Antibody contacts on a thioredoxin-like fold

The surface covered by this antibody Fv is a patch of loops, helices and a short stretch of strand, with tyrosines set among charged side chains. It belongs to a thioredoxin-like fold domain-containing protein from an Oscillospiraceae bacterium. All structures and outcomes here are computed, and none has been tested experimentally.

Target sequence: MKKLKVFILKNCPYCIRAIAYINELVKENSAYADIEVEYIDERKDSAIADKYDYFYVPSFYIEEKKVFEGAIDKDGVRKILDKFI

Starting design: VH: EVQLVESGAEVKKPGASVKVSCKASGYTFTSHPMHWVRQAPGQRLEWMGWINPYSDYPKYSQKFQDRVTITRDTSASTAYMELSSLRSEDTAIYYCARELTREVGKRYYYSGAVFDYWGQGTLVTVSS VL: QSALTQPASVSGSPGQSITISCTGTSSDVGYSDGVSWFQQHPGKAPKLMLYDVSKRPSGVSSRFSGSKSGNTASLTISGLQAEDEADYYCSSDASDDTVVFGGGTKLTVL

A model of the two together, with the target as the first chain:
């Protein structure tokens, strides 16, 4: 099962929205239900986050490859989830 | 020393297109989203869309999504807004506006609709 | 996309305080603290006065303060000065990743 990693910061508006979009999209389309989503907070998990090559949150990784970085909307998040189906 | 310098005023006929440029200096262009906001004479500010210049990802307002294209050229530190199928109601001043980016440790995040620097505005006049 | 509701005009005397309201919905002003205020003098681009409801950028006077309750944000200007006479706009992030501006308020200092 492929895992989506999402790097975040607590007060980041686009991170807050991206988390909400993932939850909404999984509810709206059962094809996304089996996607394992891991959220990695830079402050809480800095040892893990420091191994990854990104500058802007949210940053999205699939199988250790960055697929998107920075400001995104719901359609952008949907396109990322579509990579799992 | 942050500056956003927009292209000059334009006069267009209905049905034409206009492309306004916004050249950024004094900061790293790809580190801040760029927004486009217009203001018709005597009217309120109206948001048109933004671009994430790092990932080349635009978002448009629903009102304009069929007619607006927002792009960038990172080598020129320049953002563009193109509005097609112009009507007289499109007569307005068009602003570019930079979104504030916040630094936390070695990472950054975008602030949302926090526009800390604005271009001088580009008057586009649409008349027959 | 409906504008956030602001009073069309407000007035005050030098030295007094005034408050400008900005009312939206649970999808914008009520959605997050992504509320900003802009001052615009005639013929000029807007200037950021407050962000995140109540935060001031460097160089903005502490006479400008902000608050939010539910779907309504407020800008308060204390110690009014002649140069405060301008149009004031609120903006809010919306839950659909768009930005909504208020209709604007003309402040007159009498």
């Amino acid at each position: 099962m492929k895992k989506l990693k999402v790097f975040i910061l607590k007060n980041c508006p686009y991170c807050i929205r991206a988390i909400a979009y993932i939850n909404e999209l999984v509810k709206e389309n059962s094809a996304y239900a089996d996607i394992e989503v891991e959220y990695i907070d830079e402050r809480k998990d800095s040892a893990i986050a420091d191994k990854y090559d990104y500058f802007y949150v949210p940053s999205f990784y699939i199988e250790e490859k960055k697929v998107f970085e920075g400001a995104i909307d719901k359609d952008g998040v949907r396109k990322i989830l579509d990579k799992f189906i | 020393e942050v500056q956003l310098v927009e292209s000059g005023a334009e006069v267009k006929k209905p049905g034409a297109s206009v492309k306004v440029s916004c050249k950024a200096s004094g900061y790293t262009f790809t580190s801040h989203p760029m927004h486009w906001v217009r203001q018709a004479p005597g009217q309120r500010l109206e948001w048109m869309g933004w671009i994430n210049p790092y990932s080349d990802y635009p978002k448009y307002s629903q009102k304009f999504q069929d007619r607006v294209t927002i792009t960038r050229d990172t080598s020129a530190s320049t953002a563009y807004m193109e509005l097609s199928s112009l009507r007289s109601e499109d007569t307005a001043i068009y602003y570019c506006a930079r979104e504030l980016t916040r630094e936390v440790g070695k990472r950054y995040y975008y602030s949302g609709a926090v526009f800390d620097y604005w271009g001088q505005g580009t008057l586009v006049t649409v008349s027959s | 996309q409906s504008a956030l509701t602001q009073p069309a005009s407000v007035s005050g005397s030098p030295g007094q305080s005034i408050t400008i309201s900005c009312t939206g919905t649970s999808s914008d002003v009520g959605y997050s603290d992504g509320v900003s205020w802009f001052q615009q003098h005639p013929g000029k681009a807007p200037k950021l006065m407050l962000y995140d409801v109540s935060k001031r950028p460097s160089g903005v006077s502490s006479r400008f303060s902000g608050s939010k309750s539910g779907n309504t944000a407020s800008l308060t200007i204390s110690g009014l000065q002649a140069e405060d006479e301008a149009d004031y706009y609120c903006s809010s992030d919306a839950s659909d990743d768009t930005v909504v501006f208020g209709g604007g308020t003309k402040l007159t200092v009498l």

Numbering is sequential along each chain. Binder residues are labelled VH or VL, and unlabelled residues belong to the target. Each candidate is built on the incumbent, the best design so far, and compared with it.

1. The short version for VL D97G: likely no change in binding. This CDR-L3 aspartate forms a salt bridge with R17, hydrogen-bonds to Y21 and rests against Y21 and D73. Glycine keeps only a backbone hydrogen bond to Y21, so the side chain appears dispensable. The starting design remains the incumbent.

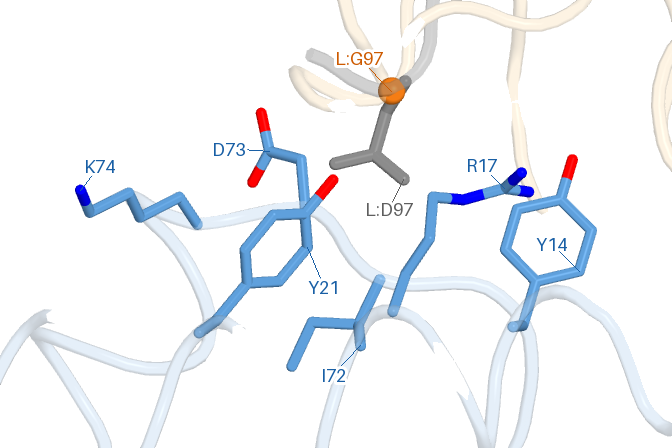
VL D97G near target R17, Y21 and D73, with the old side chain gray, the new one orange and target residues blue. Throughout, dashed lines are the polar contacts of just the one model drawn; the text counts only contacts that most of the models share.

2. With VH E99Q, the binder is predicted to be weaker than the incumbent. In CDR-H3, glutamine preserves the hydrogen bond to Y14 but loses glutamate's packing against it. Other contacts shift, with VH W50 leaving I72 and VH V104 leaving L9. The substitution is dropped.

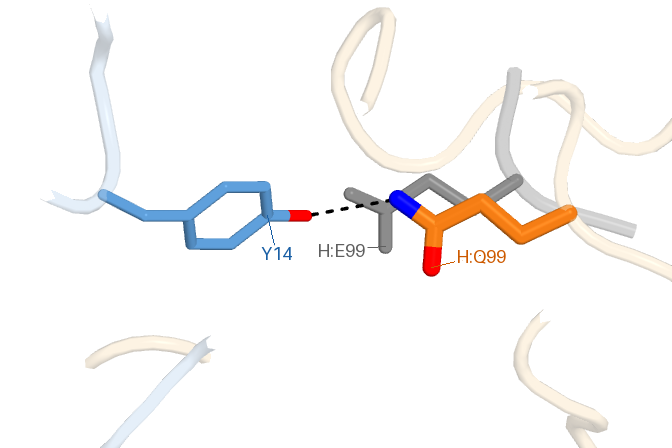
VH E99Q beside target Y14.

3. VH E99K: a worse binder in the prediction, also dropped. Lysine likewise hydrogen-bonds to Y14 without packing on it. Since neutral and positive replacements both fall short, glutamate's charge or fit probably matters beyond simply making a bond.

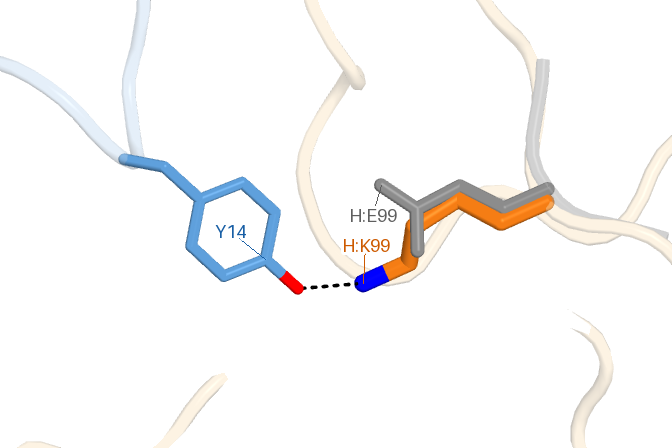
VH E99K beside target Y14.

4. When VH N52G is applied, binding is expected to weaken. This CDR-H2 asparagine lies against A71 and hydrogen-bonds to the backbone of E69 and A71. Glycine makes no lasting contact, and neighbouring packing is lost too, suggesting that the amide anchors the loop. Asparagine stays.

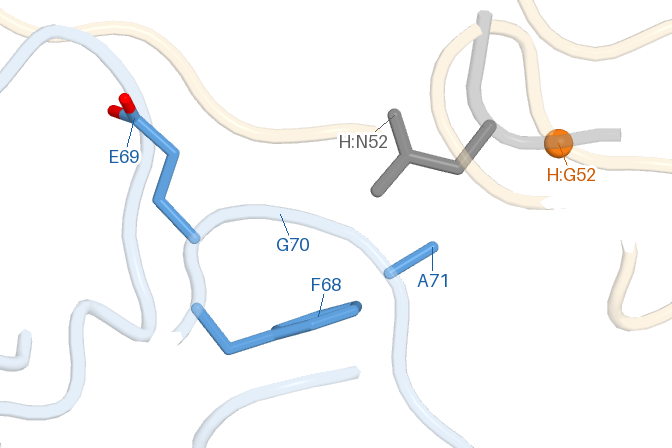
VH N52G beside target F68 through A71.

5. The VH Y54G/T101S variant shows better predicted binding and becomes the incumbent. The CDR-H2 tyrosine had packed against Y56 and E69, while the CDR-H3 threonine only grazed Y56. Neither replacement holds a contact. Removing bulk may let the loops settle, but the contacts do not explain the gain, and neither substitution can be credited alone.

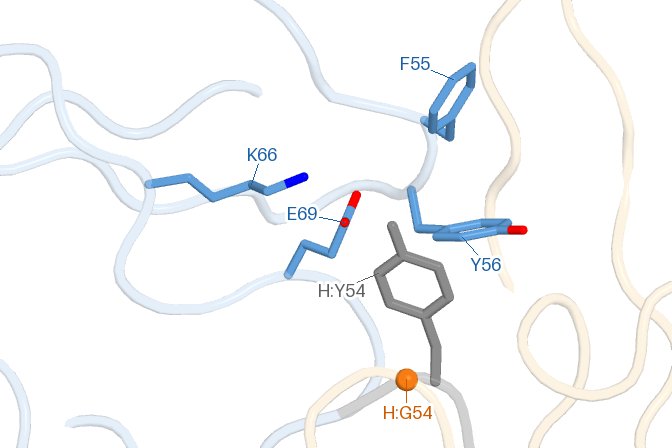
VH Y54G near target F55, Y56, K66 and E69.

6. The short version for VH W50I/S111I: likely much worse binding. The CDR-H2 tryptophan spans Y14, A71 and I72, whereas the CDR-H3 serine just brushes P13. The candidate has no reliably modelled binding position and is discarded. Losing the broad ring or crowding the serine's site could each be responsible.

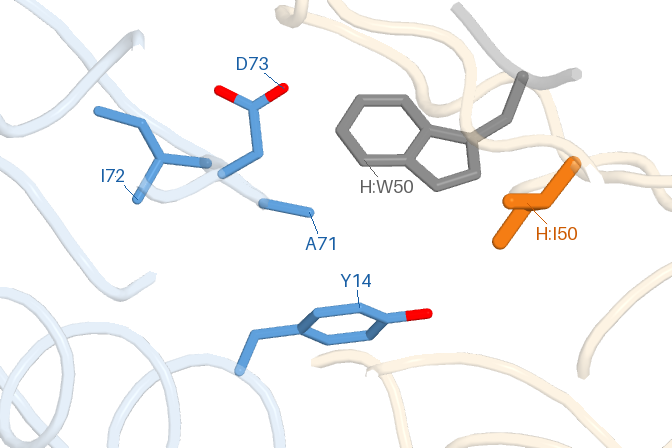
VH W50I near target Y14, A71, I72 and D73.

7. With VH F29L, predicted binding is comparable to the incumbent's. Neither side chain at this CDR-H1 position engages the target consistently. VL Y31 loses contact with R17 at no evident cost, and the incumbent stands.

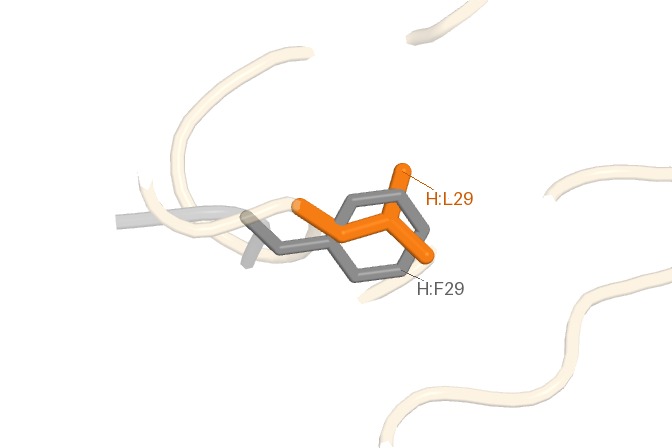
VH F29L, with no target residue close enough to draw.

8. VH S55A: a better binder by prediction, and the new incumbent. In CDR-H2, alanine gives up serine's hydrogen bond to the E69 backbone but still lies against F68. Elsewhere, VH Y109 regains a contact with L9. A small nonpolar group plausibly suits the phenyl ring better than a hydroxyl, which must shed water to be buried.

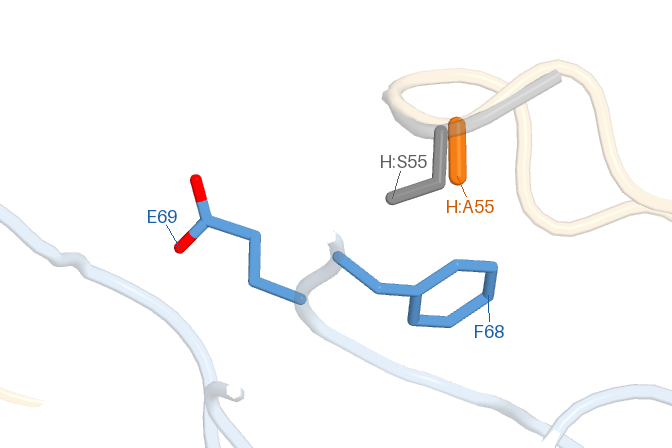
VH S55A beside target F68 and E69.

9. When VH Y109R is applied, binding is expected to weaken sharply. The CDR-H3 tyrosine covers L9, N11, C12 and P13, while arginine finds no stable partner. A flexible, charged side chain seems poorly matched to this largely nonpolar patch. Tyrosine is retained.

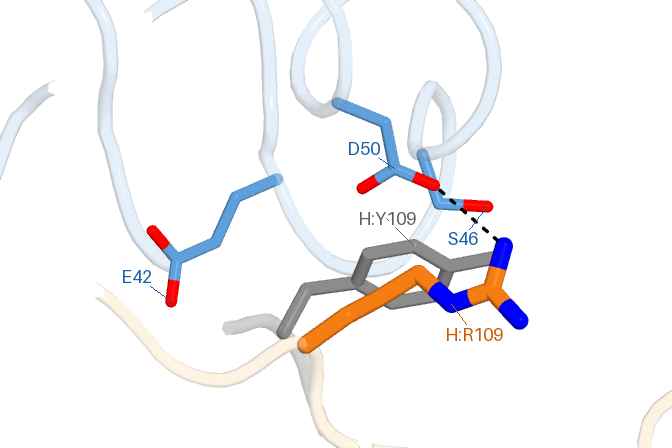
VH Y109R with the old binder laid onto the new pose, showing target E42, S46 and D50.

10. The VL D97E variant shows far poorer predicted binding and is discarded. Glutamate reproduces aspartate's contacts with R17, Y21 and D73, although VH E99 stops packing on Y14. These contacts hardly explain so large a drop. Given that glycine was tolerated, extra length may be the problem.

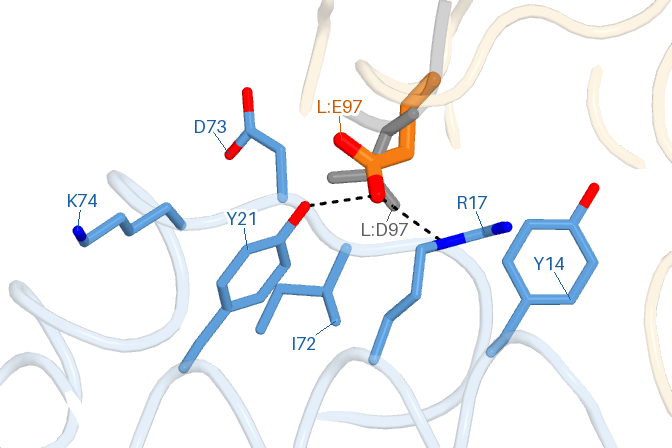
VL D97E near target R17, Y21 and D73.

11. The short version for VL A94D: likely no change. Both residues at this CDR-L3 position only skim R17, and the added carboxylate forms no salt bridge. An opposite charge nearby is apparently not enough, and the incumbent stands.

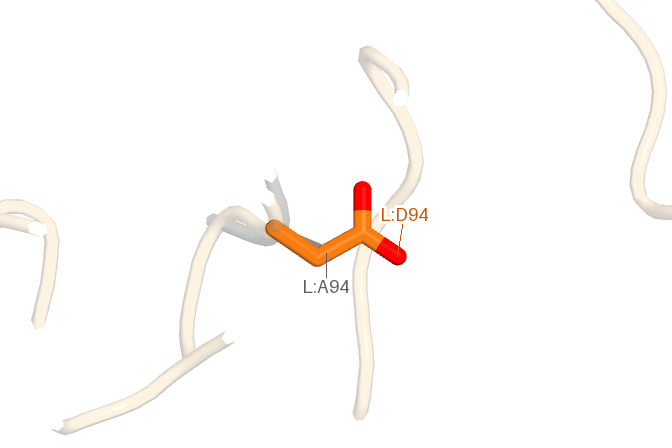
VL A94D, with no target residue close enough to draw.

12. With VH A55I, the binder is predicted to be far weaker than the incumbent. Isoleucine still touches F68, but VH W50 loses I72, VH N52 stops packing on A71 and VL Y31 leaves R17. A new salt bridge from VL D93 to R17 does not compensate. The branched side chain probably needs more room than this site offers, so alanine stays.

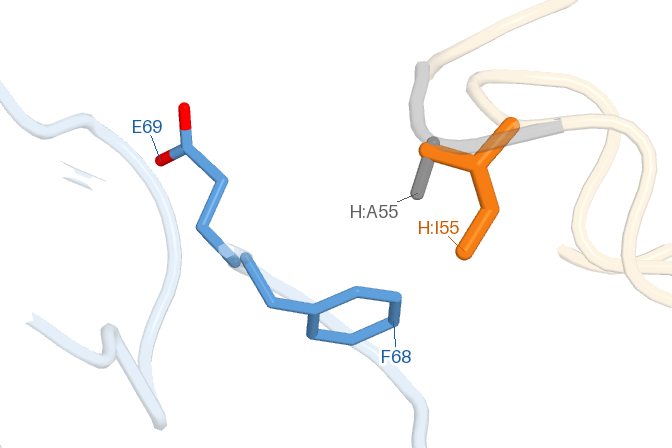
VH A55I beside target F68 and E69.

13. VH Y57F: a much worse binder in the model, and not kept. Phenylalanine preserves this CDR-H2 ring's packing on F68, D73 and G76 and adds I72. Without the hydroxyl, however, it cannot hydrogen-bond to D73 or the G76 backbone. Those bonds appear to be worth more than the extra packing.

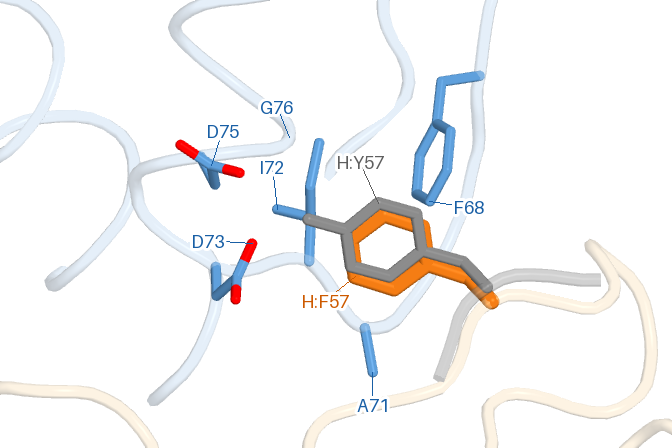
VH Y57F near target F68, I72, D73 and G76.

14. When VH P33L is applied, binding is expected to strengthen. The CDR-H1 proline scarcely reaches A71, whereas leucine packs against both A71 and Y14, presumably filling spare space with nonpolar surface. VH N52 loses its packing on A71, and the VL D93 salt bridge to R17 returns. This candidate becomes the incumbent.

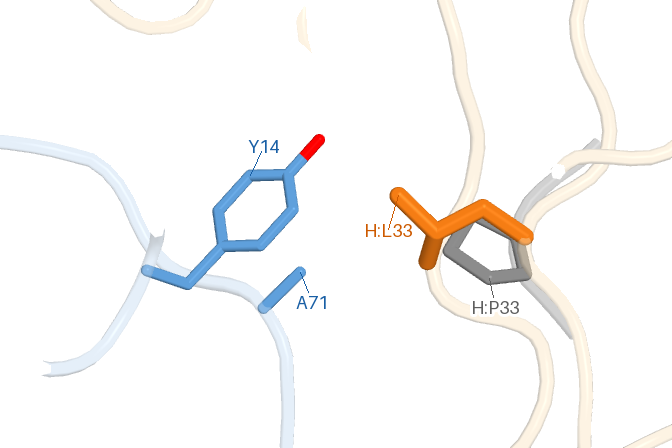
VH P33L beside target Y14 and A71.

15. The VH G112Y variant shows poorer predicted binding and is set aside. The CDR-H3 glycine lightly touches P13 and Y14, and tyrosine packs on Y14 and R17. In exchange, VH W50 and VH E99 lose contacts with Y14, and VL S95 loses its backbone hydrogen bond to Y21. The ring seems to displace useful interactions.

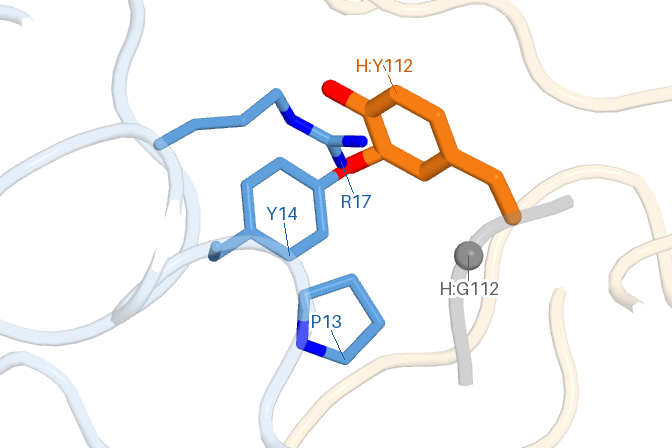
VH G112Y near target P13, Y14 and R17.

16. The short version for VL D96Y: likely no change. Tyrosine turns a glancing CDR-L3 contact with Y21 into packing, but the VL S95 backbone hydrogen bond to Y21 disappears. The effects may cancel, and aspartate stays.

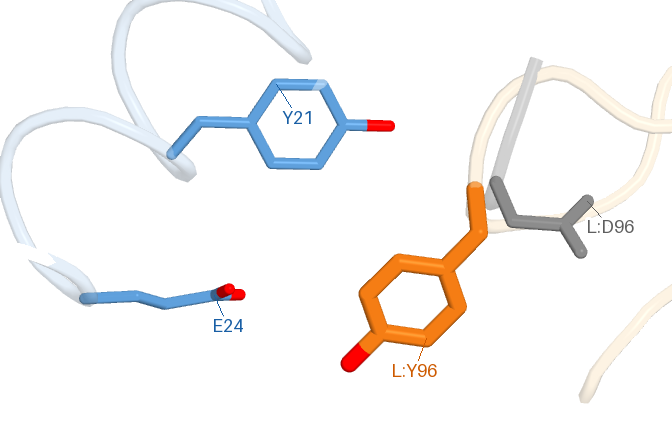
VL D96Y near target Y21 and E24.

17. With VH Y109L, predicted binding is comparable to the incumbent's. Leucine keeps tyrosine's contacts with L9 and C12 while giving up N11 and P13. Considered alongside the arginine result, this suggests that nonpolar cover matters more here than aromaticity. The incumbent is unchanged.

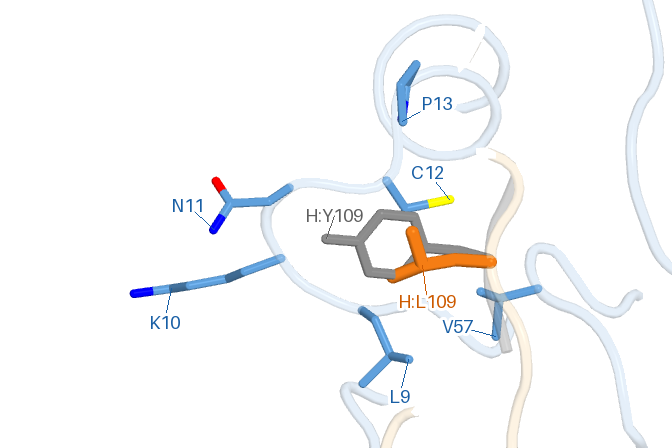
VH Y109L near target L9, N11, C12 and P13.

The best design is candidate 14, which carries VH P33L/Y54G/S55A/T101S and the original VL. It is predicted to bind far better than the starting design, and its interface is modelled with confidence.

Final design: VH: EVQLVESGAEVKKPGASVKVSCKASGYTFTSHLMHWVRQAPGQRLEWMGWINPGADYPKYSQKFQDRVTITRDTSASTAYMELSSLRSEDTAIYYCARELSREVGKRYYYSGAVFDYWGQGTLVTVSS VL: QSALTQPASVSGSPGQSITISCTGTSSDVGYSDGVSWFQQHPGKAPKLMLYDVSKRPSGVSSRFSGSKSGNTASLTISGLQAEDEADYYCSSDASDDTVVFGGGTKLTVL

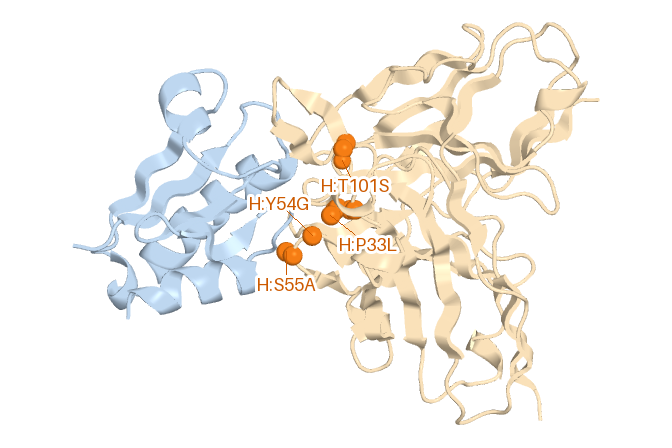
The final complex, with the target pale blue, the binder pale orange and side chains that differ from the start as orange spheres.

The predictions favor nonpolar packing around Y14 and A71, supplied by leucine at VH 33 alongside VH W50, which was replaced only as part of a pair. They favor a small residue, best alanine, at VH 55 against F68, and tyrosine or leucine at VH 109 over L9 and C12. The preferred polar partners are VH E99 for Y14, VH N52 for the backbone of E69 and A71, and the VH Y57 hydroxyl for D73 and G76.

Other modelled contacts were never varied, so their importance is untested. These include salt bridges from VH R107 to E42 and D50 and from VH K59 to D73, backbone pairing of VH Y108 with F55 and V57, and packing of VH Y110 on Y14, Y56, G70 and A71.

The predictions argue against added bulk at VH 55 or VH 112, a longer acid at VL 97, arginine at VH 109, and disturbing the preferred polar partners. Overall, they favor filling spare space on this target without crowding the contacts already in place.